# Tuning a nanobody against PST_2887

The target was the uncharacterized protein PST_2887 from *Stutzerimonas stutzeri*.

Target sequence: MKRVALQSSSLRSLGYDPEQQILEVEFSSGALYRYEAVPPEVVQALLEADSLGRHFNQVFKPQHYRYWRID

Starting nanobody, numbered sequentially rather than by an antibody scheme: QLQLVESGGGLVQAGGSLRLSCTASGRTGAMGWFRQGPGKEREFVASISGSGGNTYYADSVKGRFTISRDNAKNTLYLQMNSLKSEDTAVYYCAKVNLLLILLYPNDTDGIDVWGKGTRVTVSS

A model of the two together, with the target as the first chain:
Amino acid sequence: MKRVALQSSSLRSLGYDPEQQILEVEFSSGALYRYEAVPPEVVQALLEADSLGRHFNQVFKPQHYRYWRID
Amino acid sequence: QLQLVESGGGLVQAGGSLRLSCTASGRTGAMGWFRQGPGKEREFVASISGSGGNTYYADSVKGRFTISRDNAKNTLYLQMNSLKSEDTAVYYCAKVNLLLILLYPNDTDGIDVWGKGTRVTVSS
């Protein structure tokens, strides 16, 4: 999946597949995860947040999307 | 009617630096820089969230260009370092949707507010 690079302390890059609704997240540690069944409006909110890293931890992760590591 | 005006373009030698500015007539959300080189289609360069906290870059400019903003001045910036001849283009600022940039960075059909452009020429 193609990803766009971020300027964040915790997240390095993001990618999204709207057909499959899969969000791919590369963490600053190098870990690479895929989250499934992520609606596009959730991805929009993440991208527009005041702090992407804070929103990811405080809003996105508590939604408990199923995920797996792919690296 | 939101209006965007770019400035800061000019002639610079390869390896040099330039800083572009884009002044908006009012409040904006997410913004981006695009460029159109000779004989090429307009392409994505960088984008920034409304707050300025999140930035995104095309692979061709990552590590060399920095997007930033000063919301008190309604001004968007593009710091361009280590310039190459392939960076020669007219640079445009635009109001953007960050999800569309993530998915379709070079599809500009959905962008309805553009600046008039500022020309950057990188000589070798």

The structures and binding effects described here, however plausible, were computed and not measured.

## Around target L47 and Q44

The first trial made N54F in the binder. N54 had hydrogen-bonded to the backbone of target L47, A49 and L52, and rested against L52. The mutation was predicted to be slightly beneficial for binding, and it became part of the running best.

The pose shifted, with F54 settling against target V4, L6 and L47 while binder Y56 lost its hold on L6 and L47. Covering that nonpolar patch with a ring probably just outweighed the contacts given up.

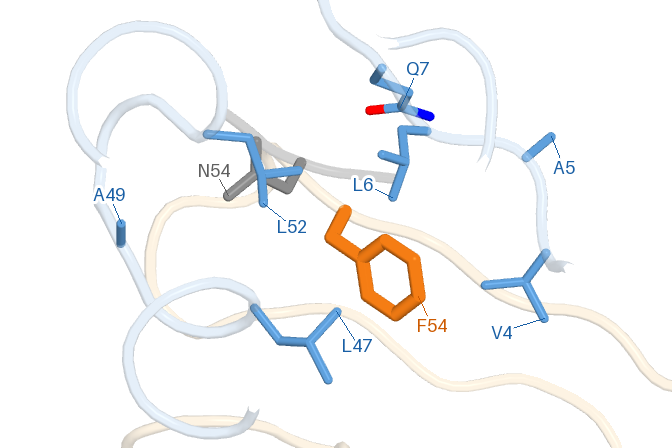
N54F near target V4, L6, L47 and L52, with the old side chain in gray, the new one in orange and target residues in blue. Throughout, dashed lines are the polar contacts of just the one model drawn; the discussion ignores those that don't recur across predictions.

Next came L99Q, at a binder leucine that lay against P40, V43, Q44 and L47 on a target helix. It seemed to diminish predicted affinity sharply and was dropped. The binder could no longer be placed on the target with confidence. A likely reason is that a polar amide gives up water on meeting this largely nonpolar surface and gets little in return.

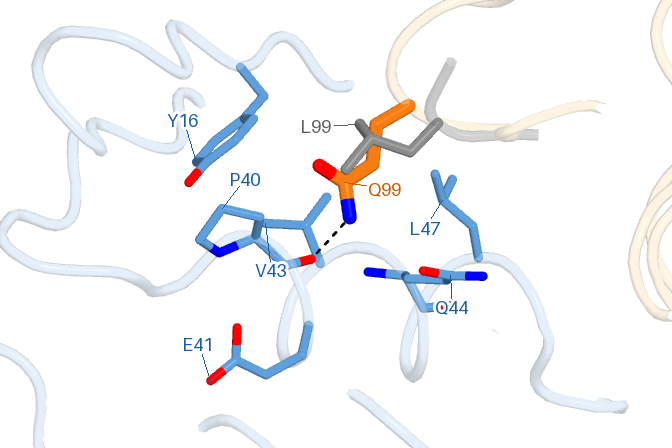
L99Q with target P40, V43, Q44 and L47.

N97Y replaced a binder asparagine that hydrogen-bonded to target Q44. The modelled interface was likely worse than that of the running best, so N97 stayed.

The tyrosine only grazed Q44. Hydrogen bonds appeared elsewhere, to target Q44, E48 and D50, but binder F54 came away from target V4 and L47. The ring may have been too bulky for a spot suited to a short polar group.

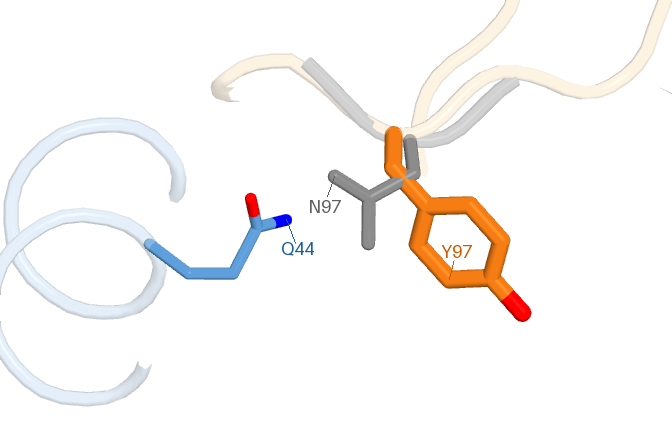
N97Y beside target Q44.

L98I/L99M changed neighboring binder leucines: L98 leaned on target L47 and E48, and L99 on the helix face from P40 to L47. The bottom line was essentially unchanged predicted binding, and the pair was not adopted.

I98 kept the same partners, M99 traded target L47 for Y16, and binder residues 49 to 51 picked up contacts with target E48. Both positions apparently accepted another hydrophobic side chain of similar size.

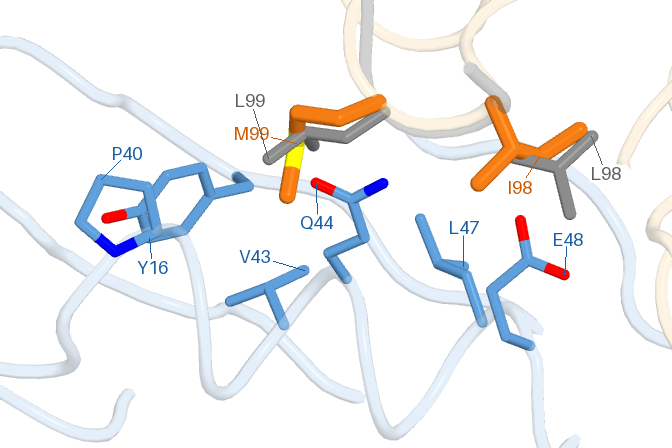
L98I/L99M among target Y16, P40, V43, Q44, L47 and E48.

## Target E48 and Q7

A30N/D107P altered two binder residues that had no lasting contact with the target. Relative to the running best, the pair was predicted to be detrimental to binding, and it was discarded.

N30 formed a hydrogen bond to target E48, and the backbones of binder G53 and target Q7 paired up, but binder L99 slipped off target Q44 and L47. P107 stayed out of the interface. The lost packing may have outweighed the new bonds, or proline may have distorted its loop; the trial could not separate the two mutations.

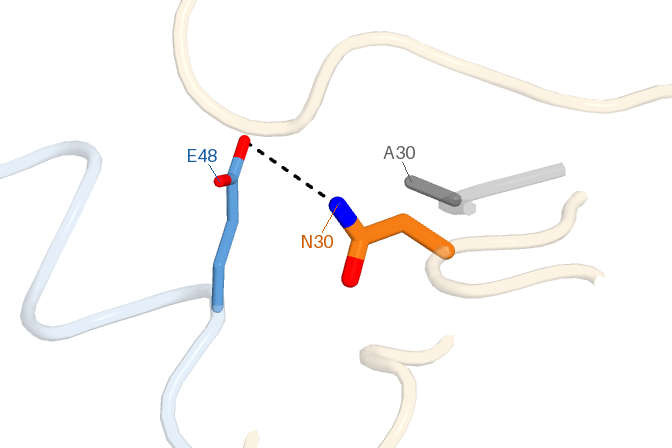
A30N beside target E48.

T55Q lengthened a binder residue that hydrogen-bonded to target Q7. It appeared to leave computed affinity intact, and the running best kept T55. Q55 merely brushed Q7, while binder Y57 came to rest on it, and binder G50 and S51 bonded to target E48 and D50. These gains plausibly offset the lost bond and some lost packing on target V4 and Q44.

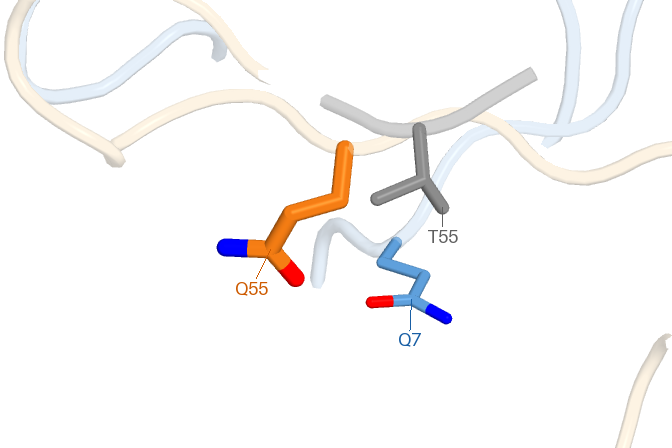
T55Q beside target Q7.

## The binder's CDR3 loop and the patch at target V4 and L6

N97E/L98G changed both the binder asparagine that bonded to target Q44 and the leucine that lay on target L47 and E48. The predicted interface came out far worse than that of the running best, and the pair was rejected. No reliable pose emerged from which to read contacts. Glycine removes a packing surface and loosens the backbone, while glutamate adds length and charge, so from this trial alone either could have been responsible.

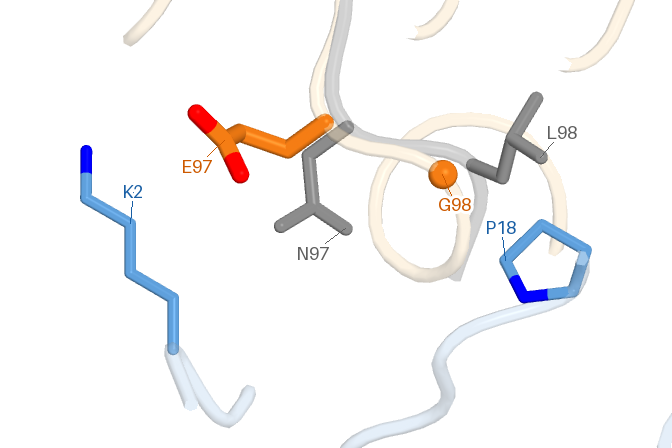
N97E/L98G, with the old binder laid onto the new pose and target K2 and P18 drawn.

F54I exchanged the binder ring that covered target V4, L6 and L47 for a branched aliphatic side chain. On balance, expected binding was unaffected, and F54 remained. I54 still reached L6 and L47, though not V4, and binder G53 gained a backbone hydrogen bond with target Q7. This suggested that hydrophobic character mattered more here than aromaticity.

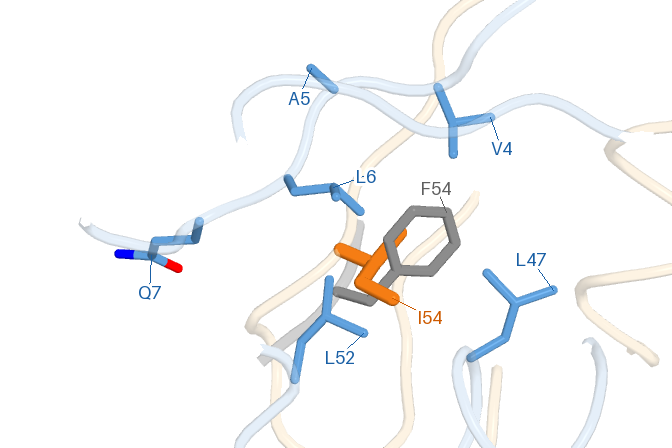
F54I near target V4, L6, Q7 and L47.

L103V shortened a binder leucine that sat against P18 in a target loop. The mutation was predicted to harm binding relative to the running best and was not kept.

V103 still touched P18. Elsewhere, binder L99 swapped its packing on target Q44 for a backbone hydrogen bond, and binder S51 bonded to target D50. These contacts did not clearly explain the loss, though valine may have covered the proline less snugly.

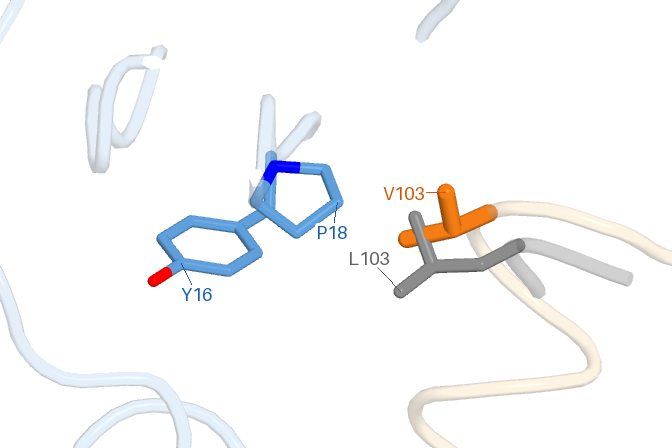
L103V with target Y16 and P18.

N97D put a negative charge on the binder side chain that hydrogen-bonded to target Q44. Modelled affinity seemed to hold steady, and the running best was unchanged. D97 preserved the bond, although some packing by binder F54 and L99 was lost. Aspartate is nearly the same shape as asparagine and can accept a hydrogen bond from glutamine, which probably explains why it was tolerated where tyrosine was not.

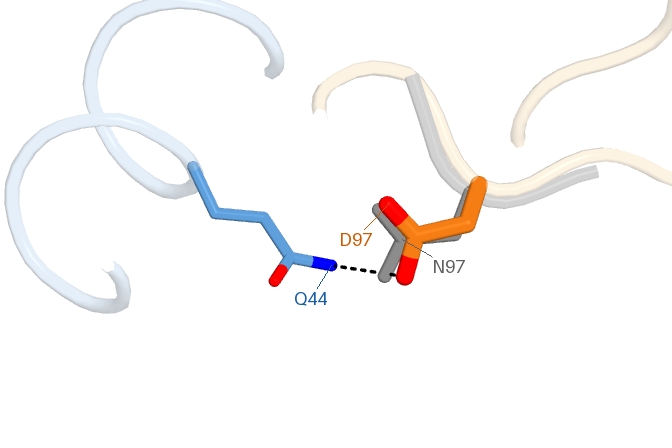
N97D beside target Q44.

L102R placed a long, charged side chain where a binder leucine had touched target V4. The computed interface was likely on a par with that of the running best, which retained L102.

R102 still lay against V4 and added a hydrogen bond to the backbone of target A5. The pose moved, creating bonds to target P40, Q44 and E48 but lifting binder F54 off V4, L6 and L47. The polar gains and hydrophobic losses may have roughly cancelled.

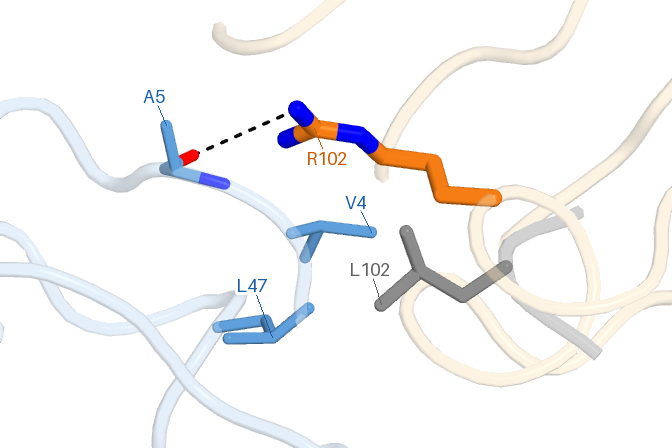
L102R near target V4, A5 and L47.

L98G, now made alone, removed the binder side chain that rested on target L47 and E48. The upshot was much poorer predicted binding, so L98 stayed.

The binder again had no trustworthy placement, showing that L98G was enough to cause such a loss without N97E. Since isoleucine had been tolerated here, the position probably needed hydrophobic bulk against the helix, and perhaps a less flexible backbone than glycine provides.

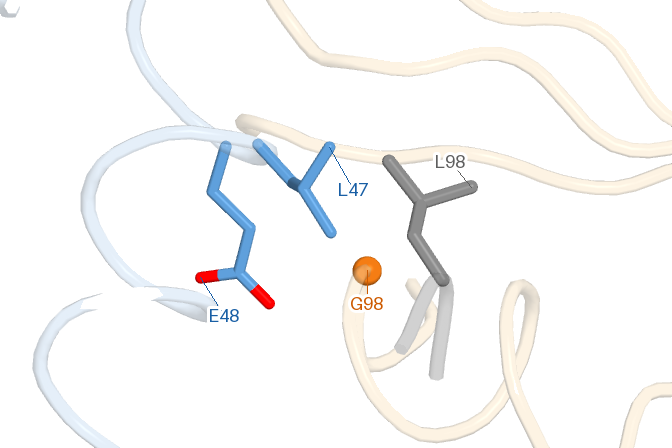
L98G with target L47 and E48.

## Along target K2 and V4

S51M/L102Y enlarged two binder residues: S51, which touched target D50, and L102, which touched target V4. The pair was predicted to be neutral for binding relative to the running best and was not carried forward.

M51 made only glancing contact with D50. Y102 spread across target K2, V4 and Y16, hydrogen-bonding to K2 and to the backbone of Y16. The richer contacts did not explain the flat result, unless a cost at position 51 masked a gain at 102.

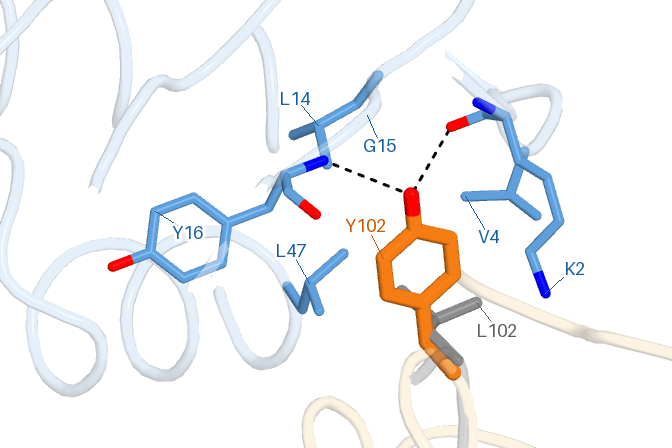
L102Y among target K2, V4, L14 and Y16.

Y56L replaced a binder tyrosine that, since N54F, had rested only on target V4. It seemed to enhance predicted affinity, and it joined N54F in the running best.

L56 also rested on V4, so the contacts offered no direct explanation. One possibility is that, with F54 occupying the neighboring surface, a smaller side chain with no hydroxyl to satisfy fitted the remaining space more comfortably.

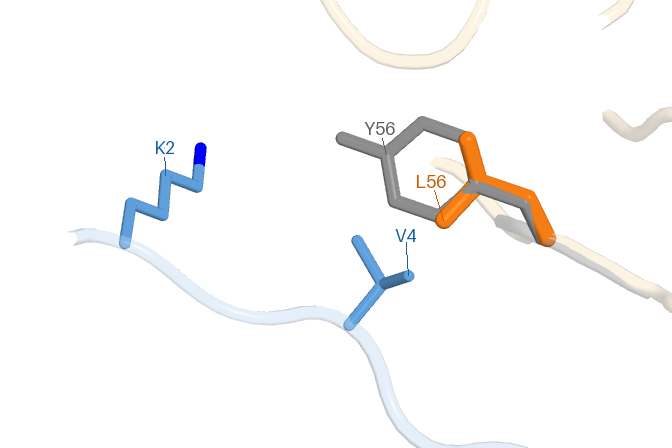
Y56L with target K2 and V4.

## The target helix and the loop at D50

G50S/D107P changed two binder positions, neither in consistent contact with the target. The modelled interface was likely far worse than that of the running best, and both mutations were dropped.

S50 hydrogen-bonded to target E48 through its backbone and side chain, binder S51 bonded to the backbone of target D50, and binder L99 reached target Y16. P107 again found no stable partner. These gains did not account for the decline. Losing a glycine and adding a proline both restrict the backbone, so either might have strained a binding loop.

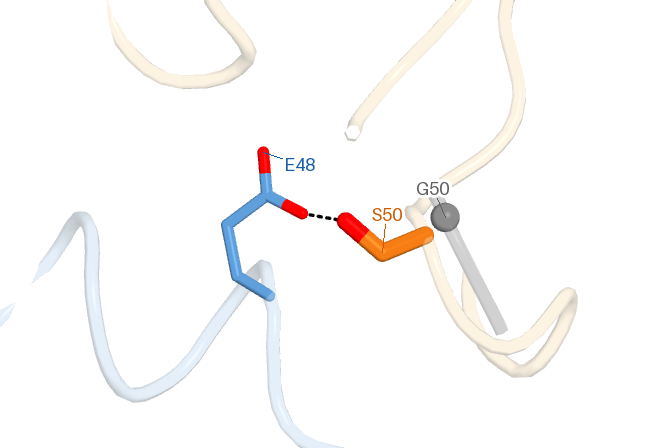
G50S beside target E48.

S51R/L99V altered binder S51, which touched target D50 and bonded to the backbone of A49, and binder L99, which now lay on target P40, V43 and L47. The bottom line was improved predicted binding, and the pair entered the running best.

R51 lay along A49 and D50 and formed a salt bridge with D50, while V99 sat against V43 and Q44. Pairing opposite charges was a plausible source of the gain, with valine keeping the helix contact nonpolar. Neither mutation was tried alone, however, so the credit could not be divided.

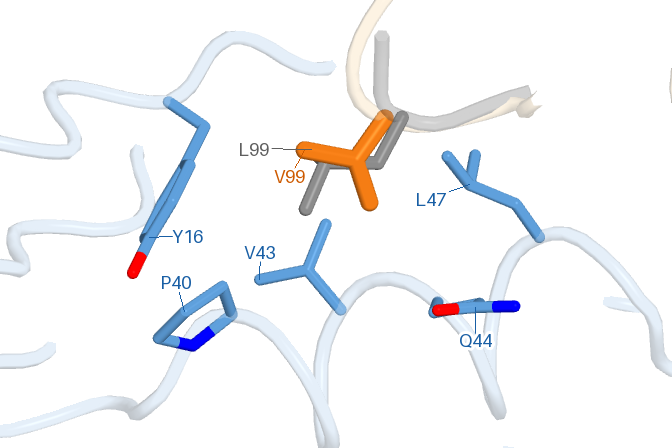
L99V with target P40, V43, Q44 and L47.

## The interface as a whole

The best design overall carried S51R/N54F/Y56L/L99V. It was predicted to bind far better than the starting nanobody, with moderate confidence in the modelled interface.

Final sequence: QLQLVESGGGLVQAGGSLRLSCTASGRTGAMGWFRQGPGKEREFVASISGRGGFTLYADSVKGRFTISRDNAKNTLYLQMNSLKSEDTAVYYCAKVNLVLILLYPNDTDGIDVWGKGTRVTVSS

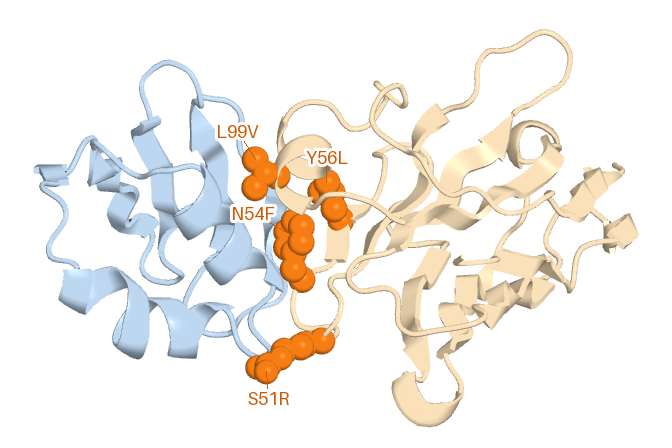
The whole final complex, with the target in pale blue, the binder in pale orange and the side chains of S51R/N54F/Y56L/L99V as orange spheres.

Above all, the predictions favored hydrophobic cover for the target helix around V43 and L47, supplied by binder positions 98 and 99. Leucine or isoleucine served at 98, and leucine, methionine or valine at 99. On the adjoining patch at target V4 and L6, they favored phenylalanine or isoleucine at binder position 54 and leucine over tyrosine at 56. Against target P18, binder position 103 did better with leucine than with valine.

Among the polar contacts, the predictions favored a short hydrogen-bonding side chain, asparagine or aspartate, at binder position 97 facing target Q44. Arginine at binder position 51, opposite target D50, was favored at least in combination with L99V. Binder positions 55 and 102 were more forgiving.

The binder changes they argued against most strongly were glycine at 98, glutamine at 99 and G50S/D107P, followed by tyrosine at 97, valine at 103 and A30N/D107P. Proline at 107 was suspect, though never tested alone. Extra hydrogen bonds, particularly to target E48, were no dependable route to better predicted binding, so the safer course was to preserve the hydrophobic packing first.